The target was the preprotein translocase subunit TatB from Hyphomicrobiales, possibly a single domain of it.

Target sequence: MNGTGGPADILLDLRGLKCPLPVLHTRKALARAAGGTRIIVRCTDPMSAIDIPHLAHETGARLEEKTQAEGVLTFRLVAPGPVSGER

Starting binder: SLSIEELIEEFIKLLREALKGSPEAMKLVESARESLRNALRMIKDPDIDPEDKREMLKIVMRHLSFLARLSGNPKAIEASKVIAEAFRKLLQ

A model of the two together, with the target as the first chain:
Amino acid sequence: MNGTGGPADILLDLRGLKCPLPVLHTRKALARAAGGTRIIVRCTDPMSAIDIPHLAHETGARLEEKTQAEGVLTFRLVAPGPVSGER
Amino acid sequence: SLSIEELIEEFIKLLREALKGSPEAMKLVESARESLRNALRMIKDPDIDPEDKREMLKIVMRHLSFLARLSGNPKAIEASKVIAEAFRKLLQ
Repeated sequence: MNGTGGPADILLDLRGLKCPLPVLHTRKALARAAGGTRIIVRCTDPMSAIDIPHLAHETGARLEEKTQAEGVLTFRLVAPGPVSGER
Repeated sequence: SLSIEELIEEFIKLLREALKGSPEAMKLVESARESLRNALRMIKDPDIDPEDKREMLKIVMRHLSFLARLSGNPKAIEASKVIAEAFRKLLQ
């Protein structure tokens, strides 16, 4: 039972960073992560509310959760897995 | 003819006028102003990785389009297209 109780395998703390940096860092993290890896992204740039969901759509990452508290946007992403059938 | 810096400021001015009734939208406008100015600085920086410049351009284009359409102002939509073209030419 050594699975993580907090399934986030990667934490990206991007608070204080301004666009385009939150997207650039998140895209690089998604590209490096094996399919199925959880990435937690924390941002304070309000454009991240638009950019991170769009990035998830473009990359095929699954956006499991988006929350906002005390000026911090938190996204839970799952890195895209291999495409079935390779097509 | 206006510089890219002047085009950006005029675009932001148009957005502020159109969206000043929405505090949420105004936060996005001010963030976009900073991102456009950052984008201009990054494009001119020869030490920035070309792949990062391309990704940054995509983000900027999306912000321009989104905010211009959110404003509903035809002049802002026109300005956003002029700015987008100017950025593309700088990247080449």

Every structure and outcome here is a computed view of the interface, not something measured in a lab.

## Step 1: K27R/E55D/F66Y

K27R/E55D/F66Y, applied to the starting binder, yielded a predicted looser binder. On binder helix 3, E55 had rested against target L24 and R27 and formed a salt bridge with R27, while the shorter D55 only grazed both. Y66 largely lost the contact F66 had made with target I50, and position 27 on helix 2 stayed at the edge of target P46. Either loss could have mattered, and the start remained the working design.

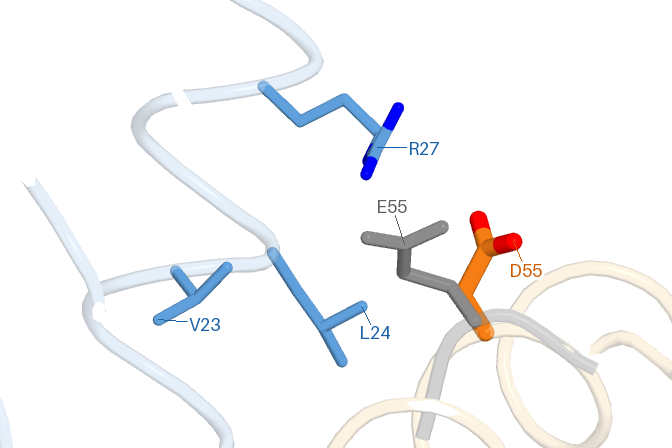
E55D near target V23, L24 and R27, with the old side chain in gray, the new one in orange and target residues in blue. These views use one predicted model apiece and draw its polar contacts as dashes; the description keeps to bonds found in a majority of the models.

## Step 2: E55N

With E55N, predicted binding went down. N55 still lay against target R27, but the salt bridge and the L24 contact were gone. Removing the charge ended an unfavorable approach to target E58, but that apparently did not make up for a shorter, neutral side chain. E55 stayed.

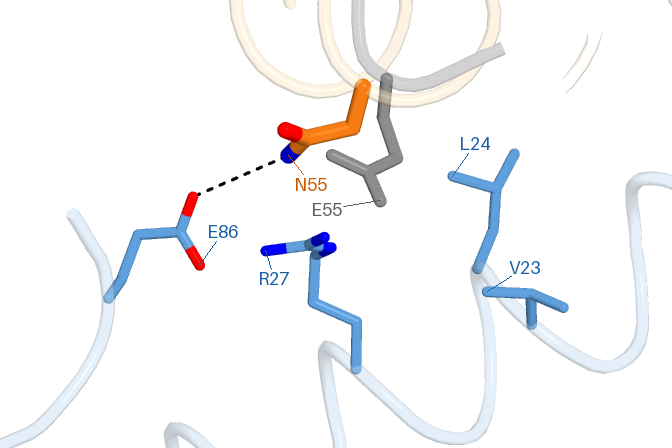
E55N with target V23, L24, R27 and E86.

## Step 3: D52L

The model estimated that D52L diminished binding. Binder D52, on helix 3, had formed a salt bridge with target K28, and leucine traded it for a nonpolar contact with target L24. The charge pair seemed to be worth more, and D52 was retained.

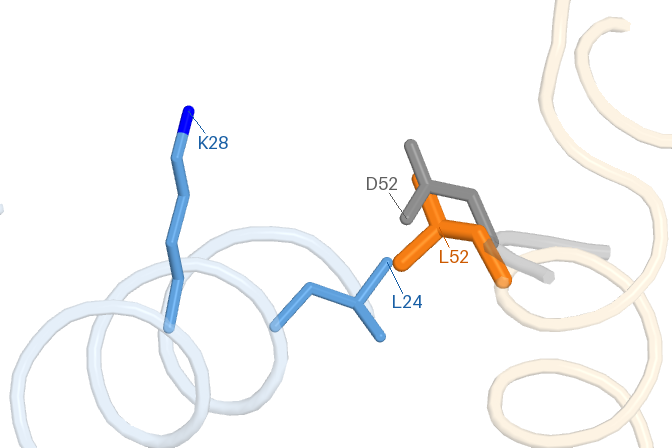
D52L with target L24 and K28.

## Step 4: E55W

E55W was predicted to make little difference to binding. Tryptophan gave up the salt bridge and the L24 contact but spread across target R27, L55 and E58, while binder D52 picked up a salt bridge to R27. The broad ring and the replacement charge pair may have compensated in a way asparagine could not. The working design kept E55.

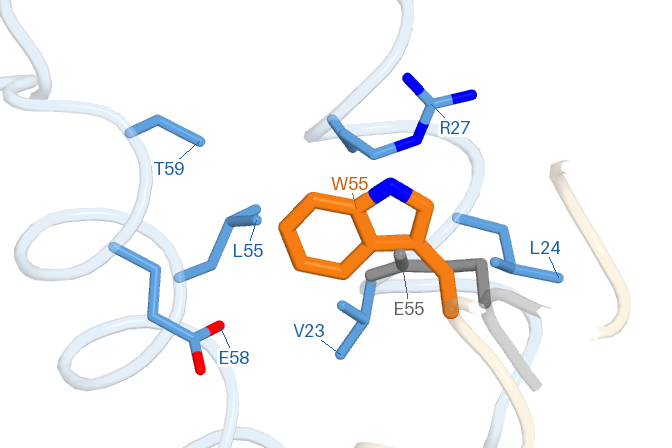
E55W with target V23, L24, R27, L55, E58 and T59.

## Step 5: E55G

When E55G was made, predicted binding fell sharply. The model could not place this binder on the target with confidence, so its contacts could not be read. Glycine removes the side chain that had reached target L24 and R27 and also tends to destabilize a helix, and either could have contributed. The edit was dropped.

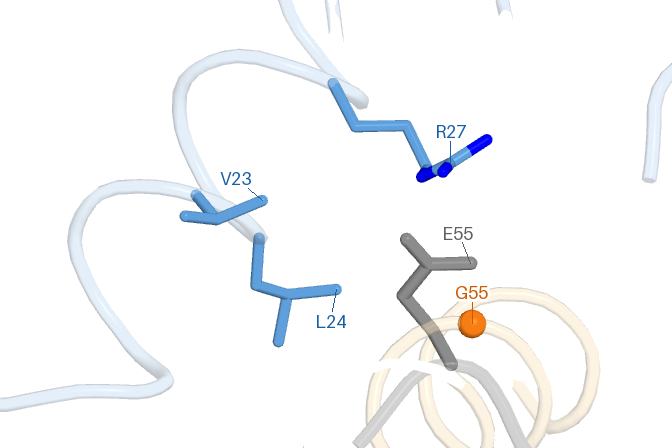
E55G with target V23, L24 and R27.

## Step 6: M56V

M56V yielded a binder predicted to hold the target more tightly. Both methionine and valine sat against target P20 from helix 3, and binder M42 on helix 2 gained a contact with target L21. A compact side chain may have let the two helices settle closer around this nonpolar patch. V56 entered the working design.

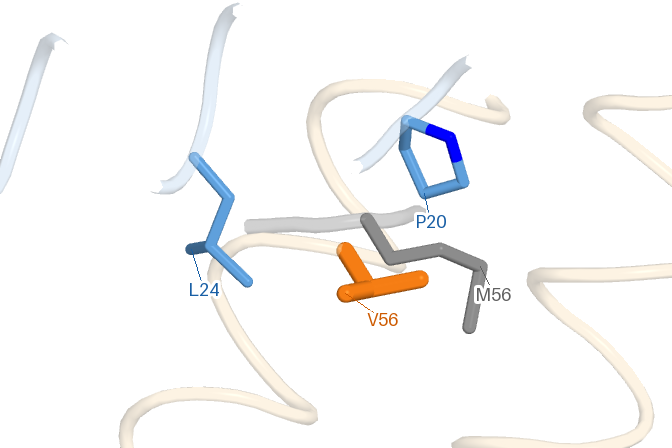
M56V with target P20 and L24.

## Step 7: K89R

With K89R, predicted binding stayed put. Position 89 lay on binder helix 4, where neither lysine nor arginine made lasting contact with the target. Binder D52 gained a contact with target L24, with no evident benefit. The edit was not kept.

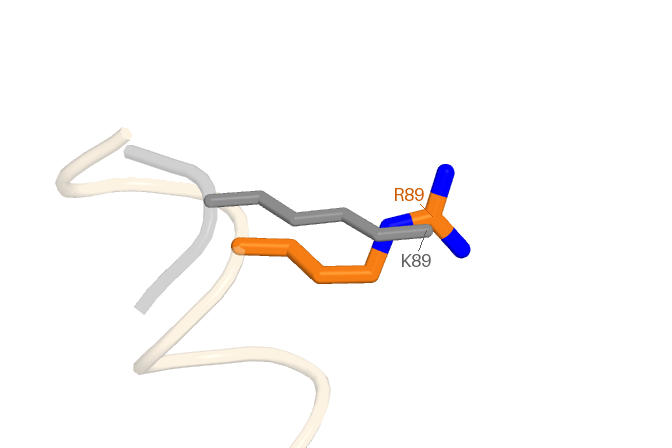
K89R, with no target residue close enough to be drawn.

## Step 8: K27I

The model estimated that K27I left binding about the same. Binder K27 had only brushed target P46, and isoleucine made fuller contact. A nonpolar side chain suits a proline ring, but this contact seemed too peripheral to count. K27 stayed.

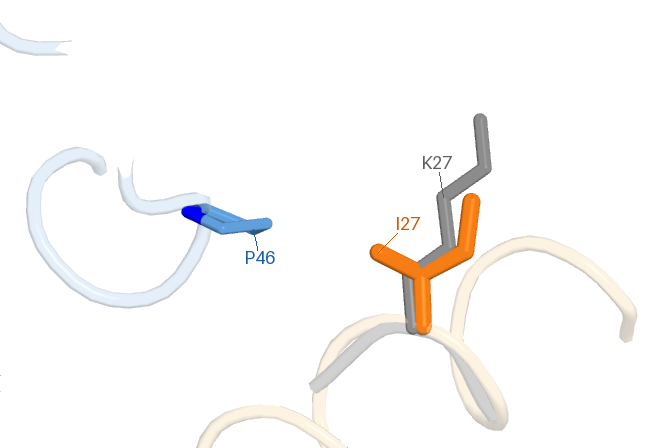
K27I beside target P46.

## Step 9: S35G

S35G was predicted to improve binding. On binder helix 2, S35 had pressed against target C19, whereas G35 only skimmed C19 and P20. The contacts alone did not explain the gain, though removing the side chain may have given this target loop more room. G35 was carried forward.

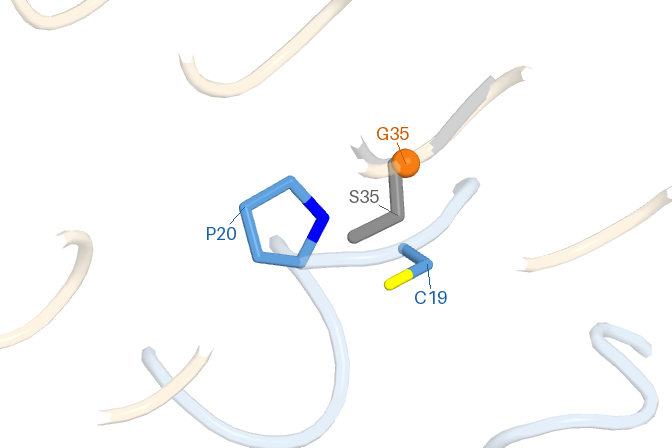
S35G with target C19 and P20.

## Step 10: K27V

When K27V was made, predicted binding held level. In the updated working design, K27 already rested on target P46, and valine did the same. As with isoleucine, losing the charge seemed to matter little, and the edit was set aside.

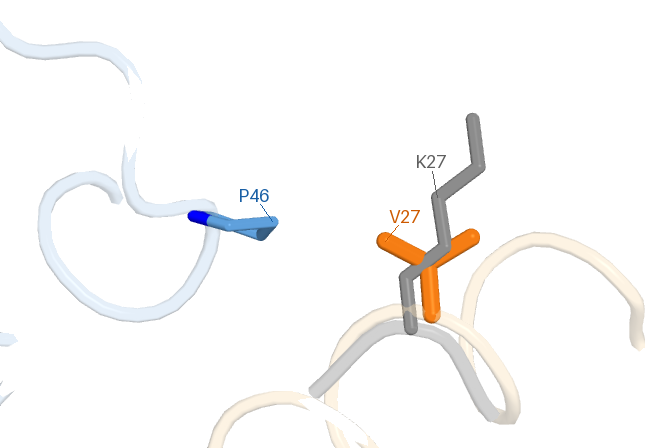
K27V beside target P46.

## Step 11: S31A/A32G/L67F

S31A/A32G/L67F yielded a predicted tighter binder. On helix 2, S31 had touched target P46 and hydrogen-bonded to target D45 and the backbone of M47. A31 gave up those bonds and lay against P46 and M47. Position 32 stayed in marginal contact with M47, while on helix 3, F67 met M47 fully where leucine had hardly reached it.

Better nonpolar enclosure of the methionine was a plausible cause, but no single edit could be credited. All three joined the working design.

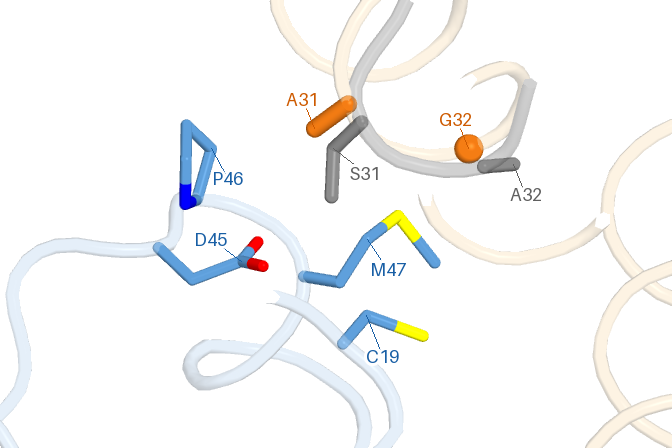
S31A and A32G with target C19, D45, P46 and M47.

## Step 12: L28V/E55D/R62K

With L28V/E55D/R62K, predicted binding dropped steeply. L28 on helix 2 had covered target P46 and I50, but V28 only grazed M47 and I50. D55 again lost the salt bridge to target R27. On helix 3, K62 kept the hydrogen bond and packing that R62 had made with target H54, but paired with target E58 instead of D51 and came near the like charge of R27.

Three side chains had been shortened at once, so their shares of the loss were unknown. None was kept.

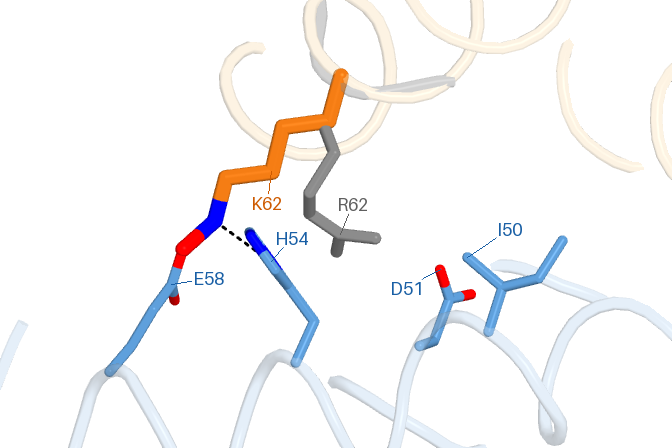
R62K with target I50, D51, H54 and E58.

## Step 13: V56T

The model estimated that V56T did not appreciably change binding. V56 by now touched both target P20 and L24. Threonine kept only P20, while binder D52 picked up L24 and binder H63 picked up target C19. The two side chains have similar branched shapes, suggesting that compactness mattered more here than being strictly nonpolar. V56 stayed.

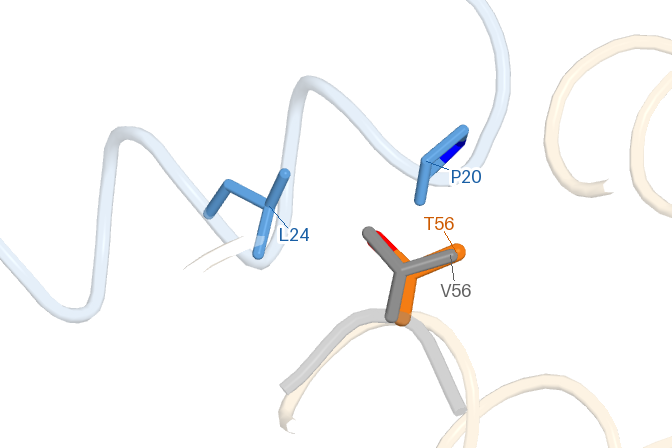
V56T with target P20 and L24.

## Step 14: R62S

R62S was predicted to impair binding. Arginine had formed a salt bridge with target D51 while lying against and hydrogen-bonding to target H54. Serine scarcely reached H54, and a new contact between binder H63 and target C19 did not appear to compensate. The position seemed to need both reach and charge, and R62 was retained.

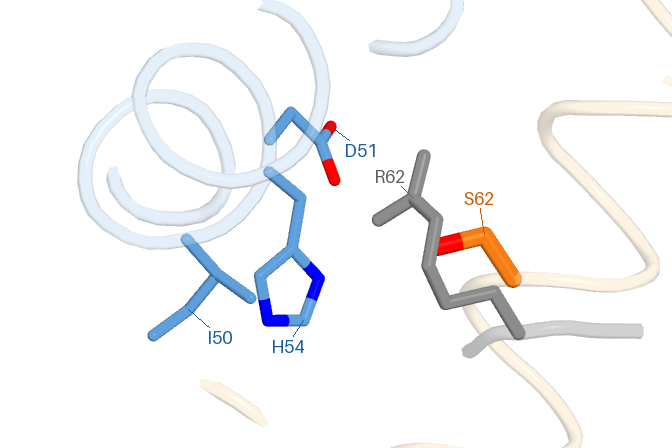
R62S with target I50, D51 and H54.

## Step 15: H63R

When H63R was made, predicted binding went down a long way. H63, on helix 3, had sat against target M47 and D51 and hydrogen-bonded to D51. R63 touched target C19 and M47 and formed its own salt bridge to D51, but binder R62 lost its bridge to that residue. The neighboring arginines may have competed for one carboxylate, in a space better suited to histidine. The edit was dropped.

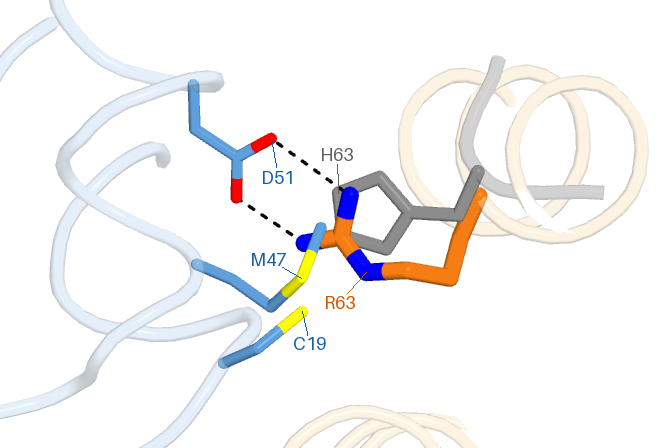
H63R with target C19, M47 and D51.

## Step 16: K27I

K27I, applied to the current working design, yielded a binder predicted to be about equivalent. Lysine and isoleucine both rested on target P46, and binder D52 gained a contact with target L24. The edits adopted since step 8 had not made this position more selective, and K27 stayed.

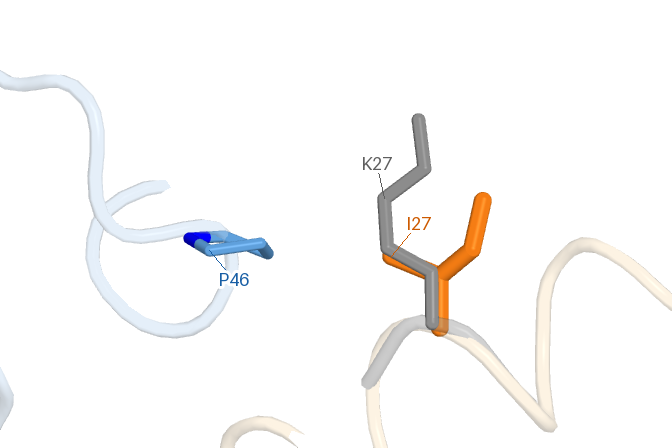
K27I beside target P46.

## Step 17: A31T

With A31T, predicted binding declined. A31 had fitted against target P46 and M47, but threonine kept only M47, and binder R62 lost its hydrogen bond to target H54. The branched side chain may have been too bulky, shifting the binder enough to disturb a contact on the other helix. A31 was retained.

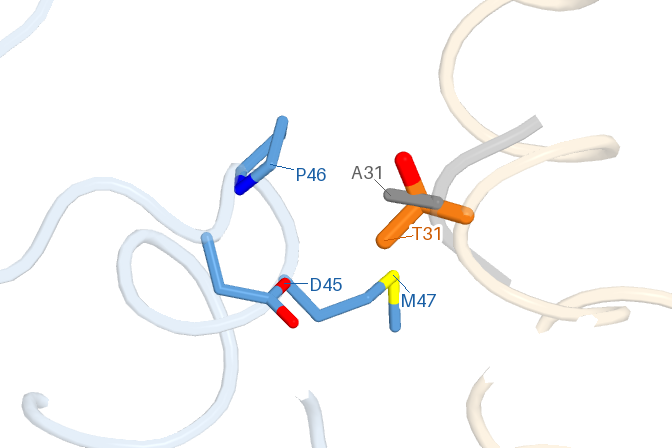
A31T with target D45, P46 and M47.

## The resulting design

The best design was the one from step 11, carrying S31A/A32G/S35G/M56V/L67F. It was predicted to bind far better than the start, with a confidently modelled interface.

Final binder: SLSIEELIEEFIKLLREALKGSPEAMKLVEAGREGLRNALRMIKDPDIDPEDKREVLKIVMRHLSFFARLSGNPKAIEASKVIAEAFRKLLQ

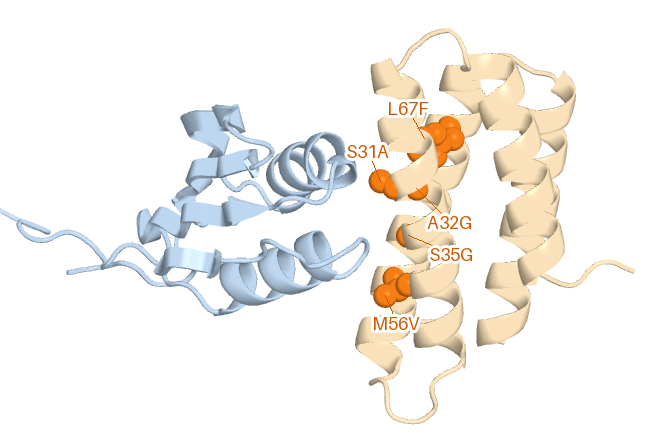
The whole final complex, with the target in pale blue, the binder in pale orange and side chains that differ from the start as orange spheres.

## What the target wanted

The predictions favored an interface carried by binder helices 2 and 3, with close nonpolar packing on two target patches. At target P20, L21, V23 and L24, the binder used M42, I59 and a compact residue at 56, either valine or threonine. Glycine was preferred to serine at 35, beside target C19, whose backbone was hydrogen-bonded by binder N38. Target P46, M47 and I50 were covered by binder L28, a small A31 and the aromatic F66 and F67, although F67 was only tested alongside other edits.

The favored polar contacts were binder D52 to target K28, binder E55 to target R27, binder R62 to target D51 and H54, and binder H63 to target D51. Position 55 seemed to need reach, with tryptophan the only tested substitute that held level.

The predictions argued against short side chains at binder 55 and 62, leucine in place of the acid at 52, threonine at 31 and a second arginine at 63. The substitutions tried alone at 27 and 89 made little predicted difference.